The target was the magnesium and cobalt efflux protein CorC.

Target sequence: MAPPVSEPQPGRPARAGDKAAPHADKAGDRRSLFERVVEFLSPGPDSKDELIETLADAELRELIEPESRIMLEGVLRMADMTAGDVMVAAPRMDLLDIGAPYDELLEVVIDTGHSRFPVYDGERDNVIGILMAKDLLKLHRAPELNLRALLRPAVFVPETKGLNELLRDFRSNRNHLAIVIDEFGKTAGLITIEDVLEEIVGEIEDEFDDKDHASGVFTLADGSQRVAGDAGIAEVNAVFDTTLPEDDFDTIGGLVAHELGRVMRRGETVDVGGLRFAVMLARGGAVRWFKVTRADGPPPASPPEA

Starting minibinder: MDMSAAEYIRRLFELYIKVKRAKKDGDDDFDDVVEELQDELDDAFDYADENNDDELFFFVMVIEYALNKIIRQ

Folding the sequences together gives this model.
Amino acid sequence: MAPPVSEPQPGRPARAGDKAAPHADKAGDRRSLFERVVEFLSPGPDSKDELIETLADAELRELIEPESRIMLEGVLRMADMTAGDVMVAAPRMDLLDIGAPYDELLEVVIDTGHSRFPVYDGERDNVIGILMAKDLLKLHRAPELNLRALLRPAVFVPETKGLNELLRDFRSNRNHLAIVIDEFGKTAGLITIEDVLEEIVGEIEDEFDDKDHASGVFTLADGSQRVAGDAGIAEVNAVFDTTLPEDDFDTIGGLVAHELGRVMRRGETVDVGGLRFAVMLARGGAVRWFKVTRADGPPPASPPEA
Amino acid sequence: MDMSAAEYIRRLFELYIKVKRAKKDGDDDFDDVVEELQDELDDAFDYADENNDDELFFFVMVIEYALNKIIRQ
Repeated sequence: MAPPVSEPQPGRPARAGDKAAPHADKAGDRRSLFERVVEFLSPGPDSKDELIETLADAELRELIEPESRIMLEGVLRMADMTAGDVMVAAPRMDLLDIGAPYDELLEVVIDTGHSRFPVYDGERDNVIGILMAKDLLKLHRAPELNLRALLRPAVFVPETKGLNELLRDFRSNRNHLAIVIDEFGKTAGLITIEDVLEEIVGEIEDEFDDKDHASGVFTLADGSQRVAGDAGIAEVNAVFDTTLPEDDFDTIGGLVAHELGRVMRRGETVDVGGLRFAVMLARGGAVRWFKVTRADGPPPASPPEA
Repeated sequence: MDMSAAEYIRRLFELYIKVKRAKKDGDDDFDDVVEELQDELDDAFDYADENNDDELFFFVMVIEYALNKIIRQ
């Protein structure tokens, strides 16, 4: 007896009236399409934009998981970047002064929470080594130790260093941080392996921890708003009925940093465009989350006048 | 004779999703799935090195970092 001729649509999820029956689990079709999409990782740079569009389409057609798309897209975007594109720029670096007293060094380490710090001598541009935050315990237990003796050699790379090559070098040489130098040999910034990887991985965690965080704005229980640093300015304007400038900046974090002239630290507050931005979390030289209220609320209490 | 870059990426994603689900659900096989992913990561690193595939190498580093965060909580 010949097999029946009627078949479901190949690779089509049963969306309309068919039900997403067990046939939506046709891993072979999903894996075949997924394999073809990923094989574009071999082509040159011009094909990567096409691959990113293909990955987005595959996710919309439910052929790959959202985590998979985010990781692949993140890797593809960053693979064409250089150290200069992703570094923490020199004005935003958290540095330690070789000449500072122990208590001052400790306060910087505690306040910033970094594991590794460039150390400078005299001018901030003169980086002489890297201090591991944990090695400050050695200075505390043996104050006669020389801070210079605890420094590790700094690794220097040009701004034009390709990110893929840099990350492979970091893993091969067991380095975690490089100082980025410009064409004149001056400090342009720093880059860490963890910050680059965390940008991709943290995006996945944020998305799956809060499915509605795609908007970048949500209301806290006290009525204030939590705003992602990478939220679009147009979204912020729509939610708060404000007119923050949208033309010169992509994100609310970028706008706020420009108005202040620096990236804010956790716990700092600034008023911009009728809104009060308080930093809840900053990571990788950027604010990740703001708590936003209207600036026409009561100001923080002032100390009494003398 | 082996797996292509695409096959490694597919396998790594499958195992990574299994690890996340095992962690979330508190499954008794969490350690076994973690070990399976760690073994596949080692193979993928070797493959990427042998083929000078920097983009695959980067991707494998991302998965490795993500796994290590899950282990540490």

Every structure and every verdict on binding here came from a prediction, not a measurement.

The first step, N52F, ranked lower than the starting design, which remained the baseline. N52 sat in the loop before the binder's third helix and only grazed the target's R168. With phenylalanine there, the binder could not be placed reliably, so there were no new contacts to read. A large, greasy ring may have been a poor match for a loop next to a charged side chain.

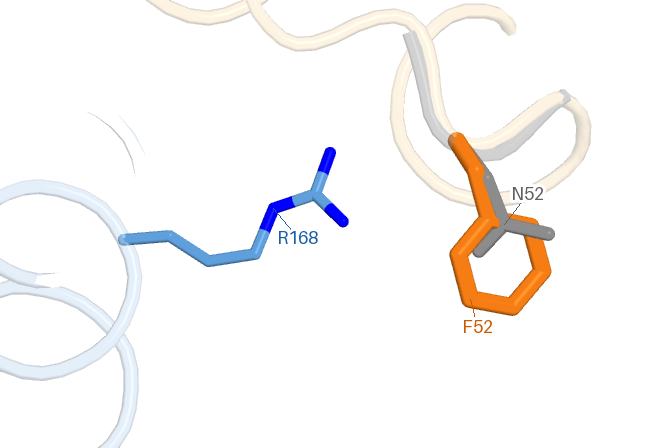
N52F near target R168, with the variant laid onto the earlier pose, the old side chain in gray, the new one in orange and the target in blue. Throughout, dashed lines are the polar contacts of just the one model drawn; the text follows the consensus of the predictions, so the two can differ.

With F13W/F58M/K69L, predicted affinity fell sharply, and the baseline stood. F13, on helix 1, had rested against target F34, S68, M71 and L72. On helix 3, F58 had filled a hydrophobic pocket that included target V75, M78, L167 and I200, while K69 had formed salt bridges with target E198 and E205. The variant's pose was uncertain. Crowding by tryptophan, a flexible methionine in place of a flat ring, or the missing positive charge could each have contributed.

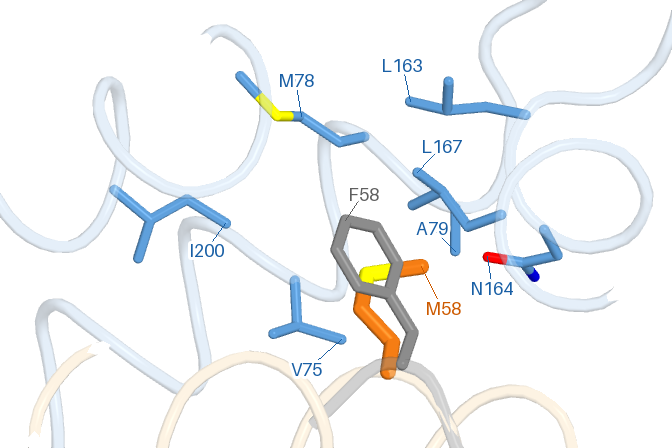
F58M laid onto the earlier pose, among target residues including V75, M78, L167 and I200.

Next came I9Q/F13S/Y65K, which ranked far lower and was dropped. In the baseline, I9 on helix 1 touched target F34, V38 and L41, adjoining the patch under binder F13. Y65 on helix 3 lay across target E194, L197, E198 and V201 and hydrogen-bonded to E198. No dependable pose emerged for the variant. Lysine might have suited the nearby glutamates, but making all three positions more polar probably removed too much hydrophobic surface.

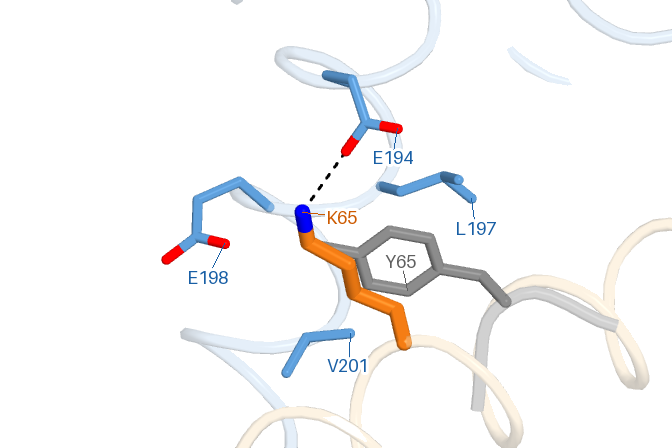
Y65K with target E194, L197, E198 and V201.

The predicted effect of K24A/D54V was negative, so neither mutation was kept. K24 on helix 1 had no consistent contact with the target, whereas D54, near the start of helix 3, touched target N164 and paired with R168. The variant's placement was too uncertain to reveal a cause. Valine gave up that salt bridge, and its short, β-branched side chain, which helices tend to disfavor, may have offered little in return.

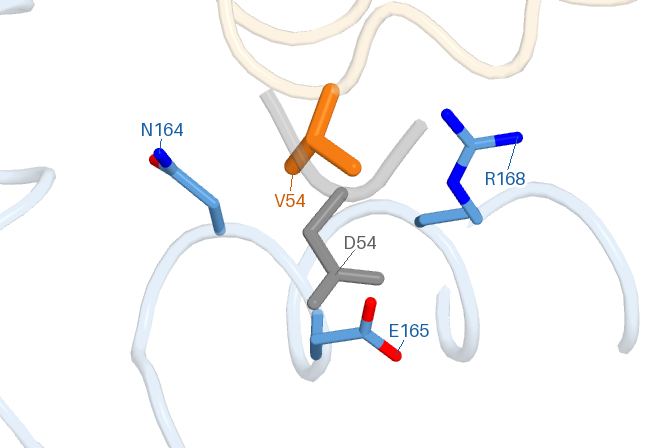
D54V beside target N164, E165 and R168.

R10K/F13I, both on helix 1, gave lower predicted affinity and left the baseline unchanged. R10 had leaned on target F34 and formed a salt bridge with E35, and F13 had covered the patch around target M71 and L72. Both mutations preserved the broad chemistry, yet the prediction did not settle on a pose. Shape may have mattered: lysine lacks arginine's flat guanidinium group, and isoleucine branches right beside the backbone.

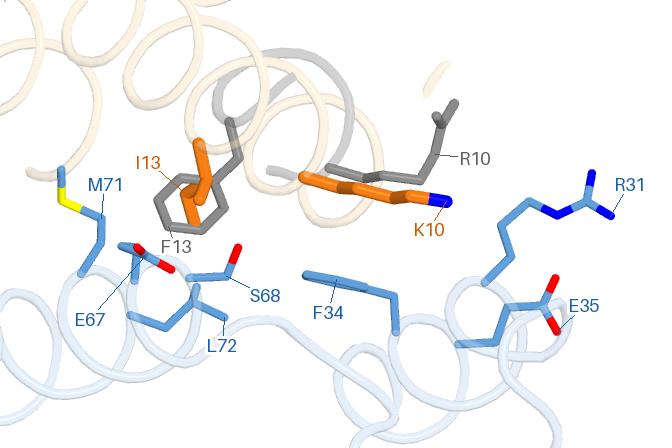
R10K and F13I with target residues including F34, E35, M71 and L72.

The single mutation E55N raised predicted affinity and became the baseline. On helix 3, E55 had touched target A79 and formed a salt bridge with K48, but it also sat close to the target's negatively charged D80. N55 instead hydrogen-bonded to target N164. Relief from charge repulsion, together with the new bond, apparently outweighed the lost salt bridge.

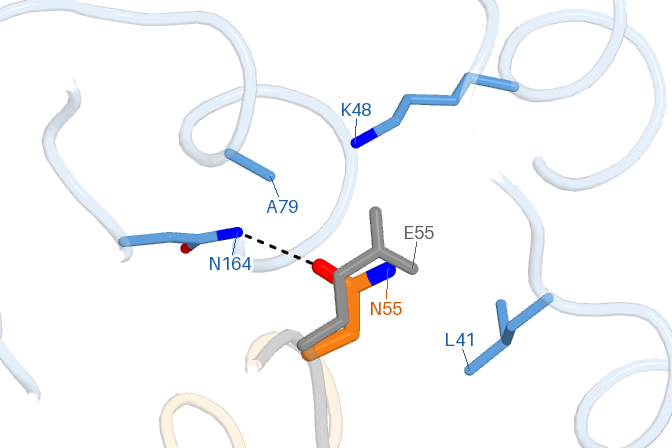
E55N with target L41, K48, A79 and N164.

Back in the loop, N52D ranked about the same as the baseline and was not adopted. Aspartate turned a glancing contact with target R168 into a salt bridge. An exposed ion pair often gains little over the interactions each partner already has with water, which may explain the flat result.

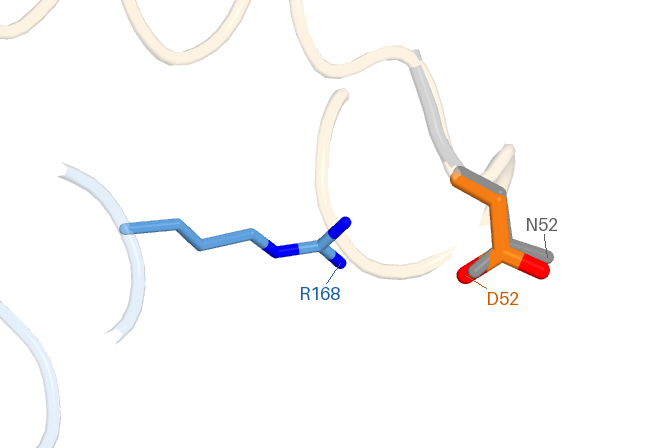
N52D and target R168, with the old binder laid onto the new pose.

Predicted affinity rose steeply with A6L/F59L, and both mutations were carried forward. On helix 1, A6 had touched target E35 and V38, while the longer L6 met F34 and V38, a wholly hydrophobic pair. On helix 3, L59 retained phenylalanine's contacts with target L72 and V75 and added M71, though binder I63 lost touch with that methionine. Leucine plausibly fitted these nonpolar surfaces more closely, but the step could not show which mutation mattered more.

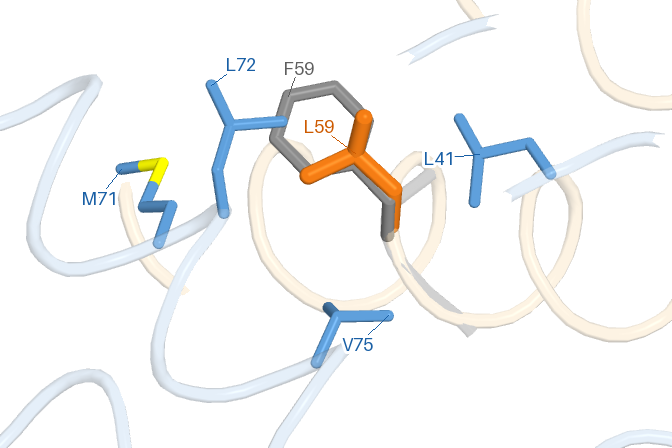
F59L among target L41, M71, L72 and V75.

The binder mutations F13L/K20R/L41I/D54L ranked higher and formed the next baseline. L13 kept the contacts with target S68, M71 and L72 and regained F34, which F13 had by then lost. On helix 1, K20 had only brushed target E67, whereas R20 formed a salt bridge with it and reached F208. Binder position 41, on helix 2, had no lasting target contact before or after. L54 lay against target N164 and R168 without the old salt bridge.

Elsewhere, binder I17 met target E67, binder F58 reached A79, and binder N55 hydrogen-bonded to the backbone of target L41, while binder L59 slipped off L72. The credit could not be divided, but in this setting neither a ring at position 13 nor an acid at 54 appeared essential.

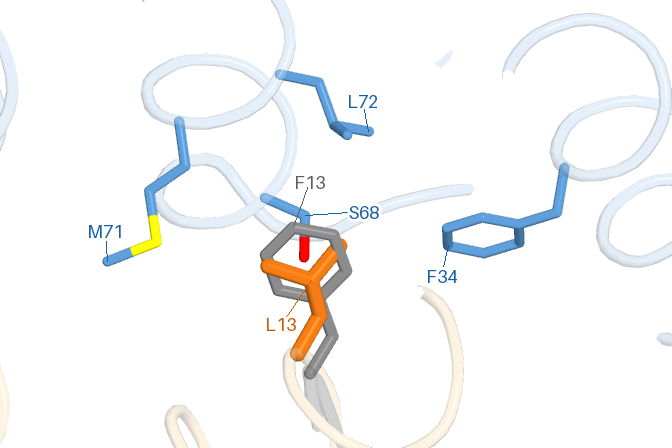
F13L with target F34, S68, M71 and L72.

L13Y/K69L had a strongly negative predicted effect and was discarded. Of the target patch that L13 had covered, Y13 held only M71, suggesting that its longer, hydroxyl-tipped side chain fitted poorly. L69 exchanged the salt bridges to target E198 and E205 for faint contacts with E198 and V201, probably a poor trade on such an acidic surface. Binder R20 also lost target E67, and F58 lost A79.

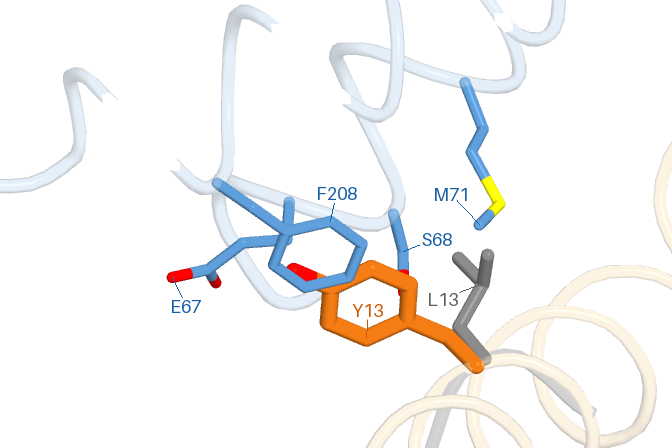
L13Y with target E67, S68, M71 and F208, the old binder laid onto the new pose.

For R20D/F45Y/N55E/F57G, predicted affinity was far lower, and the baseline stayed. R20 had paired with target E67, and N55 had hydrogen-bonded to target N164 and the L41 backbone. F45 on helix 2 had rested on target R171, and F57 on helix 3 on both R168 and R171. Without a trustworthy new pose, the causes could only be inferred. D20 may have repelled E67, E55 restored a charge whose removal had helped, and glycine both removed a side chain and probably loosened the helix. The role of Y45 was unclear.

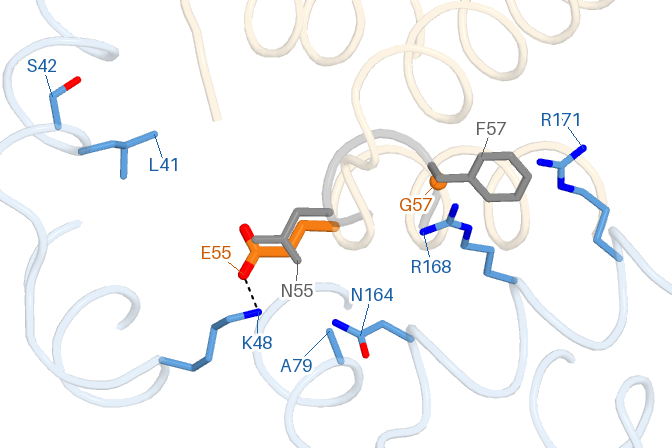
N55E and F57G with target residues including L41, N164, R168 and R171.

The step to I17S/N52D/F57D had a positive predicted effect, and all three mutations joined the baseline. On helix 1, I17 had lain against the target's acidic E65 and E67, and the small, polar S17 now hydrogen-bonded to E67. D52 replaced the hydrogen bond that N52 had by then made to target R168 with a salt bridge. D57 stayed against R168 and formed a salt bridge with target R171, as did the binder's unchanged D49.

Binder L59 also regained target L72, although I9 and L13 lost target F34 and L13 lost M71. A cluster of acids facing the two arginines plausibly helped. Since N52D alone had made little difference earlier, the gain probably depended on the other mutations or on the changed surroundings.

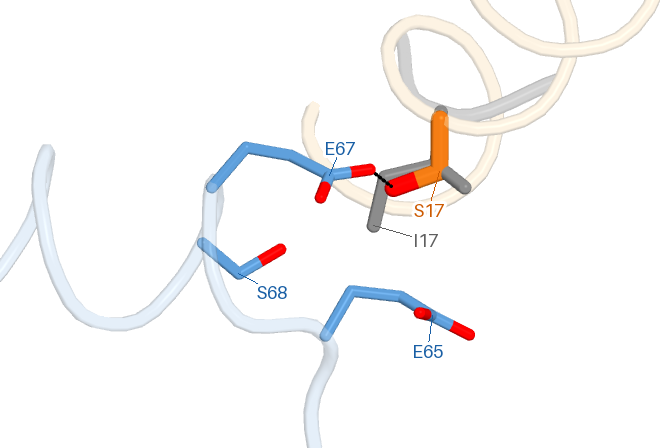
I17S beside target E65, E67 and S68.

I9L/S17D/A48R/L59E ranked far below the baseline and was set aside. L59 had sat among target M71, L72 and V75, but E59 kept only V75, and placing a charge on that nonpolar patch was probably costly. On helix 2, binder A48 had skimmed target R168, and R48 brought a positive charge close to R171. D17 lost serine's hydrogen bond to target E67 and touched F208 instead. L9 rested on target L72, which I9 had only grazed. The whole binder shifted, with its Y16 leaving target E67 and M71 for F208, so no single mutation could be blamed.

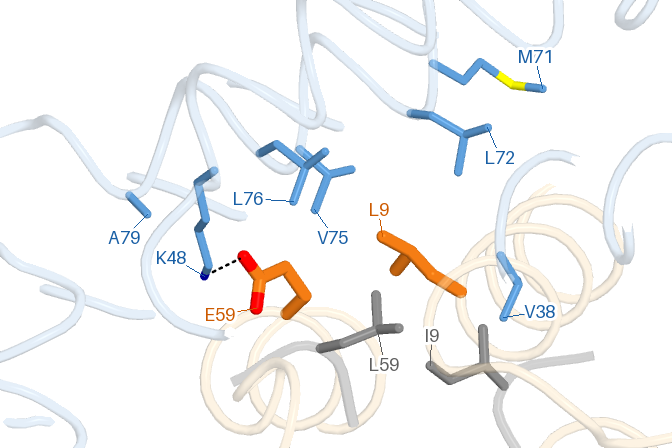
L59E and I9L with target residues including V38, M71, L72 and V75.

With V62P, predicted affinity fell a long way, and valine was retained. V62 had sat in the middle of helix 3, between target M71 and I200. P62 touched target V75, L197 and I200 in a shifted pose. Binder M3 and E7 picked up target R31, but the hydrogen bonds from S17 to target E67 and from N55 to target N164 disappeared. Proline cannot donate a backbone hydrogen bond, so it likely distorted the helix that carried much of the interface.

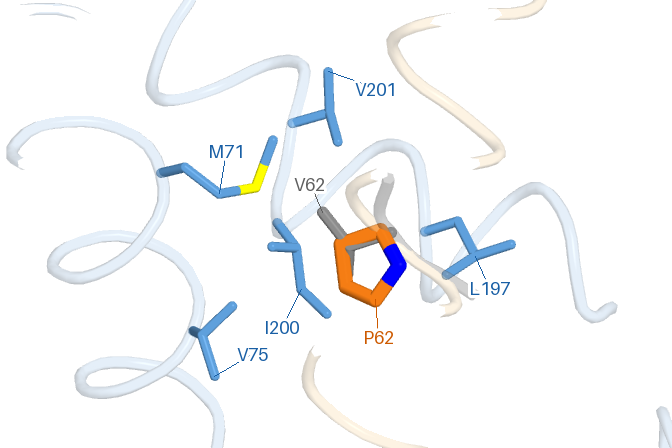
V62P among target M71, V75, L197, I200 and V201.

The best design overall was therefore the baseline set by I17S/N52D/F57D. It carried A6L/F13L/I17S/K20R/L41I/N52D/D54L/E55N/F57D/F59L, ranked far higher than the start and had a confidently predicted interface.

Final sequence: MDMSALEYIRRLLELYSKVRRAKKDGDDDFDDVVEELQDEIDDAFDYADENDDLNLDFLVMVIEYALNKIIRQ

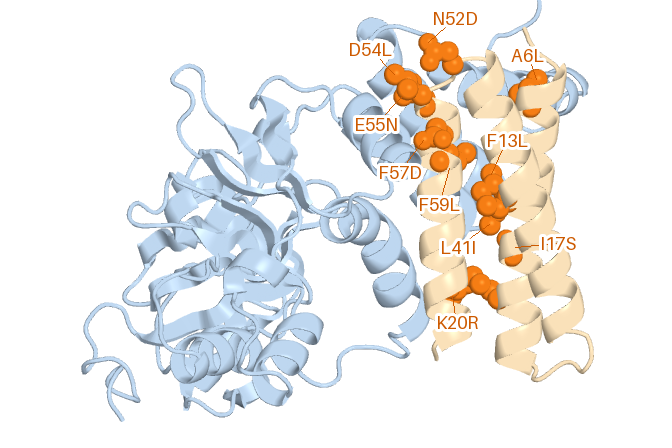
The whole final complex, with the target in pale blue, the binder in pale orange and the side chains that differ from the start as orange spheres.

Taken together, the predictions favored an unbroken helix 3 with a hydrophobic face. Binder F58, L59, M61, V62 and Y65 covered the target surface formed by M71, V75, M78, L167, L197 and I200, while L6 and L13 on helix 1 extended the contact to target V38 and L72. Leucine appeared to suit binder positions 6, 13, 54 and 59, although each arrived alongside other mutations.

Around that core, the predictions favored polar groups matched to their neighbors: acids at binder positions 49, 52 and 57 facing target R168 and R171, lysine at 69 facing target E198 and E205, and serine at 17 and arginine at 20 near target E67. A neutral asparagine at 55, bonded to target N164, was the only gain traced to a single mutation. The clearest things to avoid were proline at 62 and phenylalanine at loop position 52. Combined mutations also argued, less directly, against charges at 59 or 65, larger rings or serine at 13, glycine at 57, leucine at 69, and any charge placed beside a like charge on the target.